Swaps in a minibinder against a RICIN domain-containing protein

The target, a RICIN domain-containing protein from Actinomycetes, possibly one domain of it: MNRSVKSAFALAFATAFLLTGAPAKAEVSARIAADGEAITLTNANSRKCLTVAGGSTANLARAVQYNCDGHASRTWVVSGSLGGNFRLVNLNSGRCLTVDGGSTANNAPVVQYTCDTHAARYWRVTNNNGSTLQVRNVNSGKCLTIAGGSTANNAGAVQYTCDTHLSRRWY

The starting binder, 77 residues long: QTKFEREVQLDFEVIAKVLFAKAKQDPELKKALEKFVKSEKNQKKIFDFIKKNKKKAGDYPGELIEDVKKLLIELAQ

Backbone model:
Amino acid sequence: MNRSVKSAFALAFATAFLLTGAPAKAEVSARIAADGEAITLTNANSRKCLTVAGGSTANLARAVQYNCDGHASRTWVVSGSLGGNFRLVNLNSGRCLTVDGGSTANNAPVVQYTCDTHAARYWRVTNNNGSTLQVRNVNSGKCLTIAGGSTANNAGAVQYTCDTHLSRRWY
Amino acid sequence: QTKFEREVQLDFEVIAKVLFAKAKQDPELKKALEKFVKSEKNQKKIFDFIKKNKKKAGDYPGELIEDVKKLLIELAQ
Repeated sequence: MNRSVKSAFALAFATAFLLTGAPAKAEVSARIAADGEAITLTNANSRKCLTVAGGSTANLARAVQYNCDGHASRTWVVSGSLGGNFRLVNLNSGRCLTVDGGSTANNAPVVQYTCDTHAARYWRVTNNNGSTLQVRNVNSGKCLTIAGGSTANNAGAVQYTCDTHLSRRWY
Repeated sequence: QTKFEREVQLDFEVIAKVLFAKAKQDPELKKALEKFVKSEKNQKKIFDFIKKNKKKAGDYPGELIEDVKKLLIELAQ
């Protein structure tokens, strides 16, 4: 086995060790999640969970908010470090949270897509106040949010200029 | 390292992380992964399986997750 395979394996082993000592899902707002940790992202405005519409496993399926009910599509596996750039891997599909087409525009849809190294697959935590935080797209610098500040199930996730609106914040 | 081999490596990383996360609620998978981390032979078999199916499946590593899970459990027998 070459070094590259061993490196991916060592990361997977560290992930397994952390998972045996942690709760099933970790809240993001109270601590920085470790690489490989499974988390939920709850919208501070609606109190709903970020998920993929209909539990779809397809590329380009929309990210939406929905009741936090424990379905695997509401769970995201951190790949990287919340102290730096990271990808969010959907537990159900194995696909990454991204902005559709790598757009930098406000209201561009957030979708799931193949986990590659495009900057749009990468996110960064900002403005963590211990209760809630913002999740910024590395490619655009914009915040993960819910379109129109909606509180409805199935309201679409989009990126938007980071401002003080509670829909830009997650816990 | 070629572009193709790097892509297989990324797929392996994603699949492994998802399976370790799923193992939290799946004792049979957890046991299989514990044996897997100790077996270089089985690690090579899993990597080669992903590599072989990457050419057929294109760029959707999520499709392979259940097949890799089944293979891990089989190899742990």

The site combined the target's N-terminal helix with a patch of strands and loops. Against the helix, binder V37, Q43 and F47 met target F13, F9 and V5, respectively. At the patch, binder helix 1 set V14 against target C115, K17 against D35 and S79, and K22 by the backbone of L91, while binder loop residues D59 and Y60 reached target T114 and R95.

All structures and binding outcomes here were computed, not measured. Each step was made on the best design so far, called the reference, and compared with it.

1. E13Y replaced a helix 1 glutamate that had no steady contact with the target. The predicted call was reduced binding. The variant could not be placed with confidence, so no contact explained the loss.

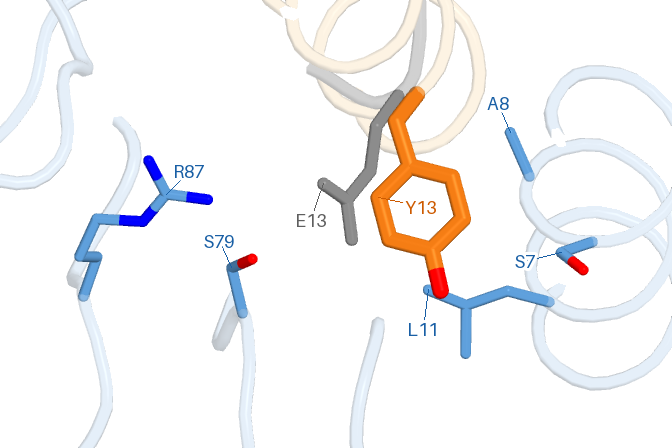
E13Y laid onto the earlier pose near target A8, L11, S79 and R87, with the old side chain gray, the new one orange and target residues blue. Only one of the repeated predictions is pictured each time, with dashes for its possible hydrogen bonds; the text goes by what most predictions agree on, which may be fewer bonds.

2. E13F gave the same unengaged position a ring without the hydroxyl. This binder was predicted to engage the target less tightly than the reference did. Its pose was also uncertain, but the result suggested that tyrosine's hydroxyl had not been the main problem.

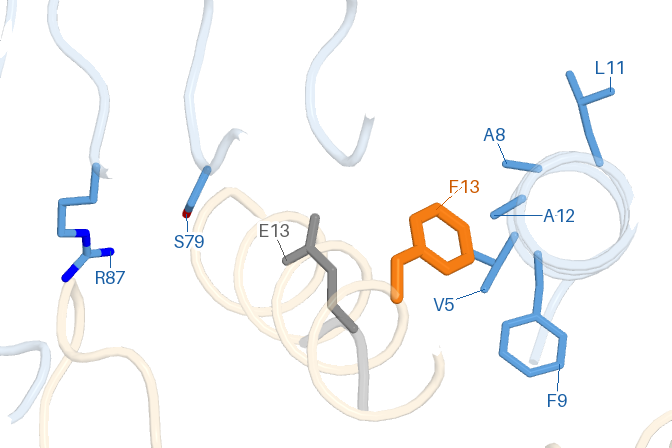
E13F with target A8, F9, L11, A12, S79 and R87.

3. V18M and F20N changed helix 1 together. V18 had grazed target V89, L91 and G94, and F20 had brushed target F13. Per the model, the pair probably lowered affinity. No reliable pose emerged. A longer side chain at 18 or a polar one at 20 might have been responsible, but the effects could not be separated.

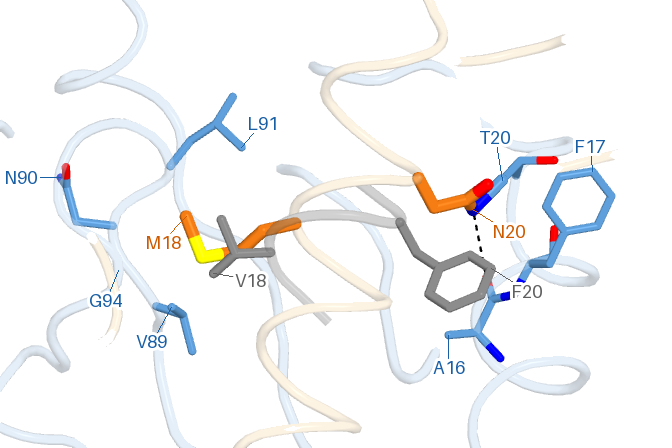
V18M and F20N with target A16, F17, T20, V89, L91 and G94.

4. E13V put a small, branched hydrophobe in place of the glutamate that lacked a steady partner. Its predicted binding was judged worse, again without a dependable pose. Since valine and both aromatics had lost ground, bulk alone seemed an unlikely cause. Glutamate may have supported the binder's helix or contributed through its charge.

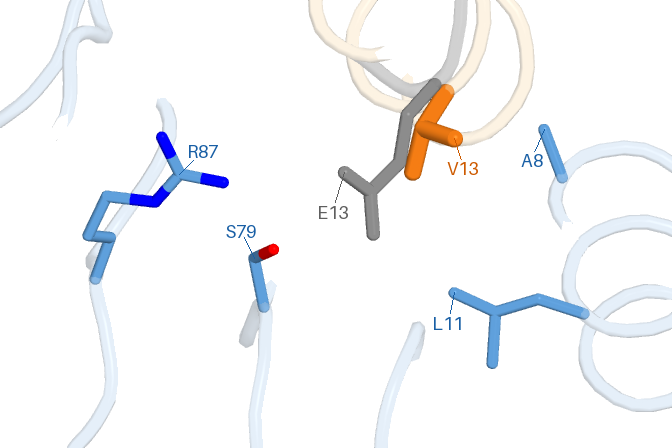
E13V laid onto the earlier pose, with target A8, L11, S79 and R87.

5. F47Y added a hydroxyl to the helix 3 ring that rested on target V5. Set against the reference, its computed binding was indistinguishable. The pose was unresolved, though either ring could plausibly cover a valine. F47 stayed.

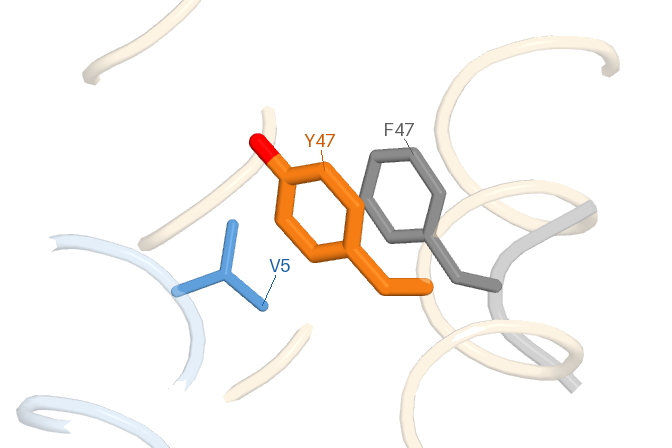
F47Y beside target V5.

6. E40D shortened a helix 3 acid that only just reached target K6. Binding was expected to stay level. There was no trustworthy pose, but keeping the charge at a marginal contact probably changed little. The starting design remained the reference.

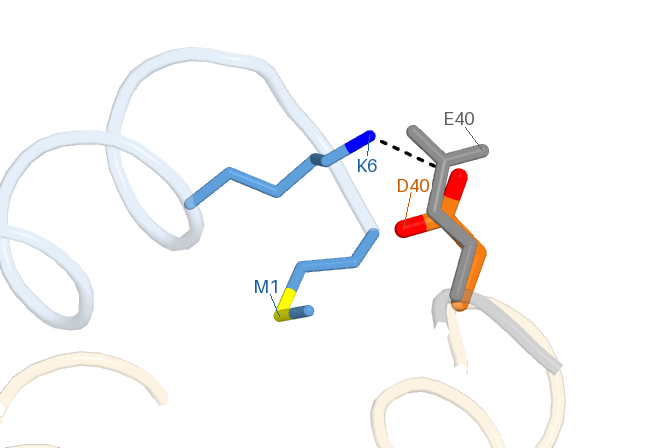
E40D with target M1 and K6.

7. L10N and V14I came together on helix 1, where L10 had skimmed target R87 and T117, and V14 had leaned on target C115. The prediction was a large gain in binding, and this became the reference. In a shifted pose, N10 hydrogen-bonded to target R87 and the backbone of C115, while I14 packed against both V89 and C115. An amide can satisfy polar groups that leucine cannot, and isoleucine's extra carbon can extend a nonpolar contact. Either or both may have mattered, since neither was tried alone.

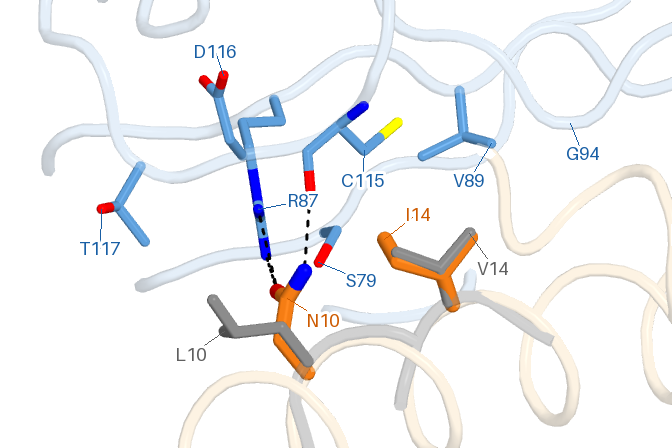
L10N and V14I with target R87, V89, C115 and T117.

8. F12L and A23F were paired on helix 1. F12 had lain against target A8 and F9, whereas A23 had no lasting contact. The modelled binder held the target less tightly than the reference did. The pose moved, with L12 keeping only F9 and F23 finding no steady partner. Binder Q1, A16 and F20 gained packing on target V5, F13 and F17, respectively, but binder K22 lost its hydrogen bond to the L91 backbone. The added packing apparently did not make up for what was disturbed, and neither swap could be blamed alone.

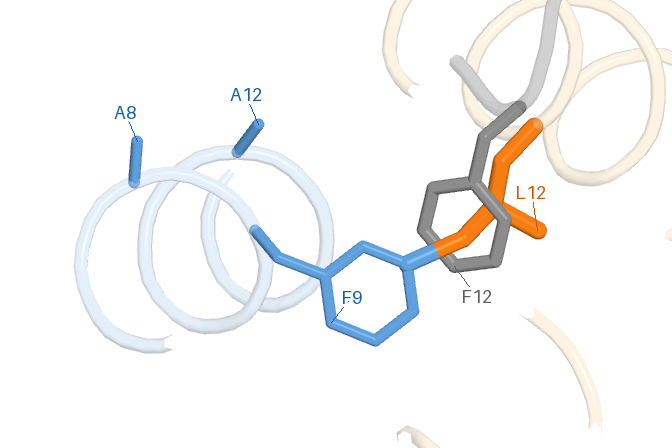
F12L with target A8, F9 and A12.

9. Y60E replaced a loop tyrosine that lay on target R95 and hydrogen-bonded to the backbone of S93. According to the model, it probably boosted affinity, and it was carried forward. E60 formed a salt bridge with R95 and both hydrogen-bonded to and packed against target T114, while binder D59 lost its packing there. A carboxylate likely suited this spot because it could pair with the arginine and accept a hydrogen bond from the threonine.

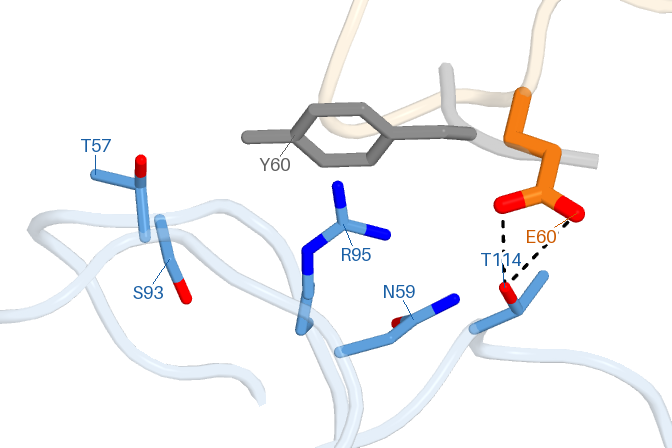
Y60E with target N59, S93, R95 and T114.

10. K51Y changed a helix 3 lysine with no regular target partner, and E63K reversed a helix 4 charge that lightly touched target R95. Predicted binding was judged equivalent, and neither was kept. Neither new residue made steady contact. The pose shifted, and binder E60 lost its R95 salt bridge and T114 hydrogen bond. Binder F12 traded target A8 for F13, and binder F20 gained target F17 and T20. The new packing may have offset the polar losses.

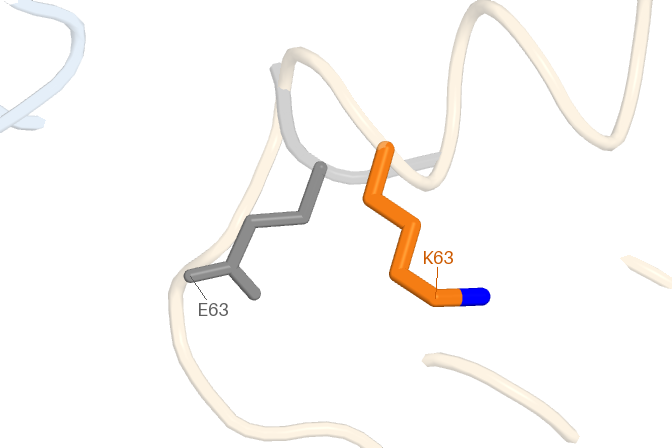
E63K with the old binder laid onto the new pose and no target residue near enough to draw.

11. Q9Y replaced a helix 1 glutamine in glancing contact with target S4, S7 and A8. Against the reference, its computed binding was inferior. Y9 packed against S4 and A8 and hydrogen-bonded to the backbone of target V5, while binder F12 moved from target A8 to F13. These richer contacts did not explain the loss.

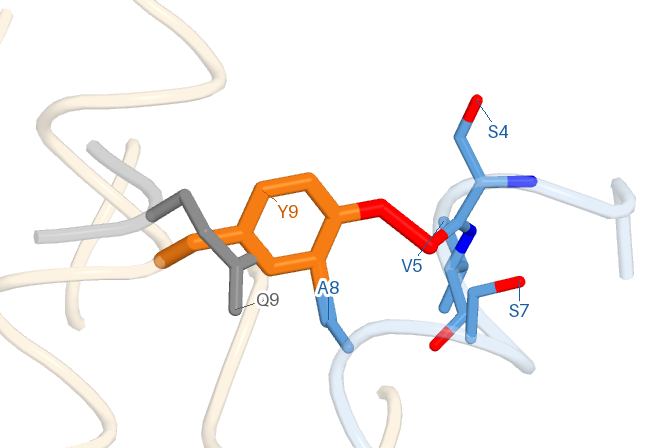
Q9Y with target S4, V5, S7 and A8.

12. A21L enlarged a helix 1 alanine that just reached target A38, V77 and L91. Binding was expected to fall sharply. The variant had no reliable pose. The likeliest reading was that alanine occupied a tight space, where leucine would keep the helix from seating.

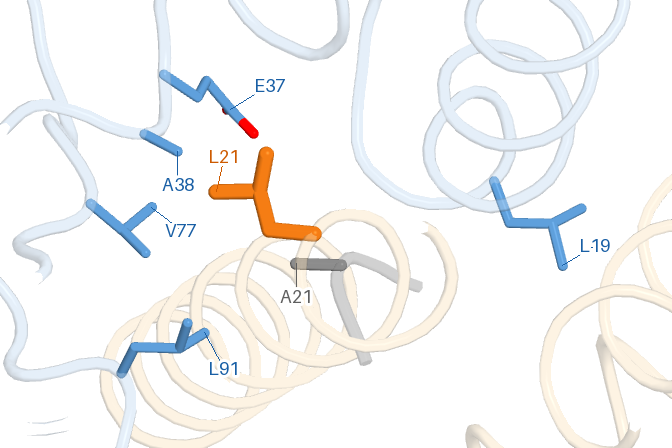
A21L with target L19, A38, V77 and L91.

13. F12A removed the helix 1 ring that sat against target A8. The predicted call was little change in binding, and F12 was retained. The pose adjusted, and binder A12 packed against target F9. The ring seemed dispensable, hinting that the loss in step 8 was not simply due to its removal, although the reference had since changed.

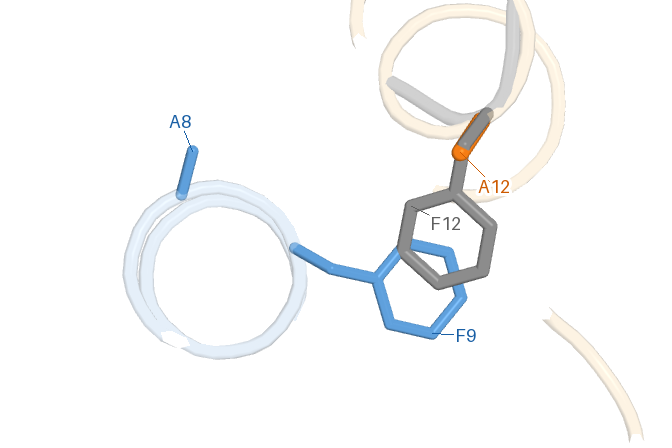
F12A with target A8 and F9.

14. I14F put a ring where isoleucine had nestled against target V89 and C115. This binder was predicted to engage far less tightly than the reference did. It could not be placed confidently. The position had accommodated valine and isoleucine, so phenylalanine was probably too large or too rigid for the space.

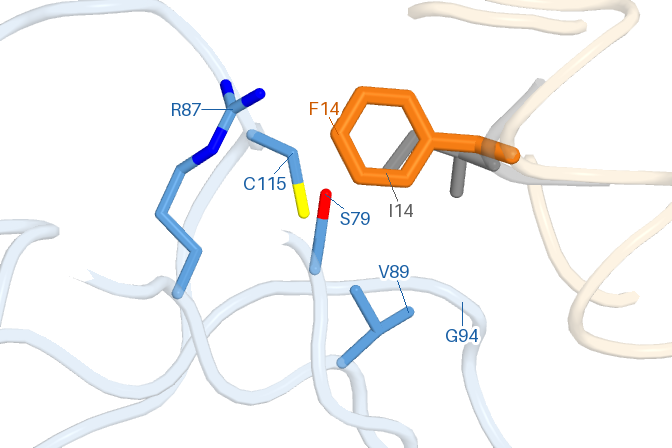
I14F with target R87, V89, G94 and C115.

15. F20M replaced a helix 1 ring that now lay along target T15, A16 and L19. Per the model, affinity was probably unaltered, and F20 stayed. In a shifted pose, M20 met target F13, A16 and F17, binder E34 also reached F17, and binder F12 lost target A8. Flexible methionine seemed to exchange one hydrophobic arrangement for a comparable one.

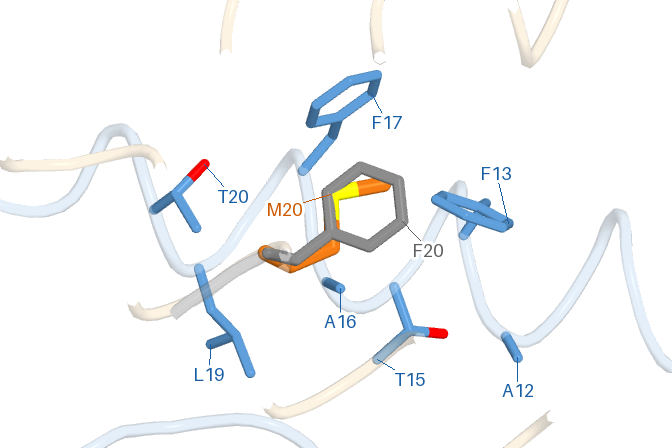
F20M with target F13, T15, A16, F17 and L19.

16. G62A added a methyl group in helix 4, where glycine had made only slight contact with target S93 and G94. Its predicted binding was judged better, and the swap was kept. A62 packed against target G94 and R95. The methyl probably filled a small gap, and alanine may also have steadied the helix.

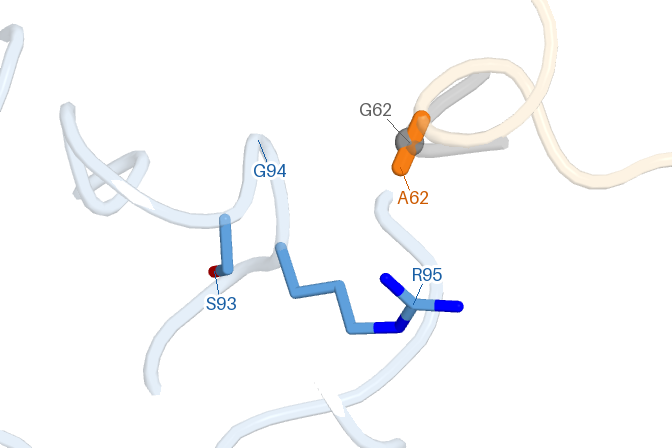
G62A with target S93, G94 and R95.

The best design carried L10N, V14I, Y60E and G62A, and was predicted to bind far better than the start, with a confidently modelled interface. Its sequence was: QTKFEREVQNDFEIIAKVLFAKAKQDPELKKALEKFVKSEKNQKKIFDFIKKNKKKAGDEPAELIEDVKKLLIELAQ

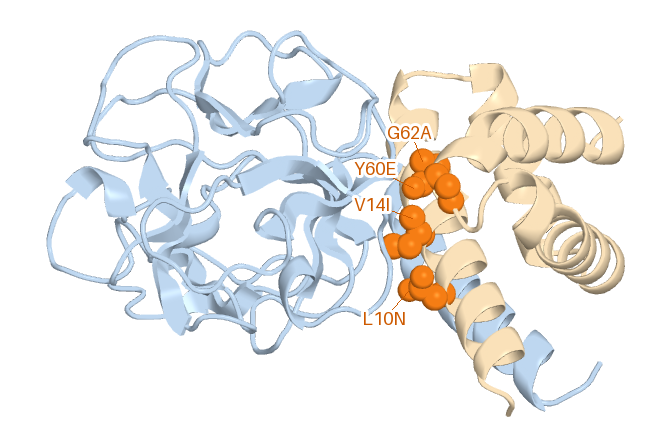
The final complex, with the target pale blue, the binder pale orange and side chains that differ from the start as orange spheres.

Overall, the predictions favored a close fit to the target's strands and loops. On binder helix 1, that meant an amide at 10 for target R87 and the C115 backbone, together with a medium, branched hydrophobe at 14 for V89 and C115, and a small residue at 21. Binder K17, salt-bridged to target D35, and K22, hydrogen-bonded to the L91 backbone, were part of the final interface but were never varied.

Around target R95, the predictions favored an acid at binder position 60 and alanine at 62. In the final model, E60 packed against R95 and hydrogen-bonded to target N59 and T114, while binder E63 supplied the salt bridge to R95. The side facing the target's N-terminal helix tolerated F12A, F20M, E40D and F47Y, though none improved predicted binding. Above all, the predictions argued against phenylalanine at binder position 14 and leucine at 21, and also against tyrosine at 9 and trading the glutamate at 13 for an aromatic or valine.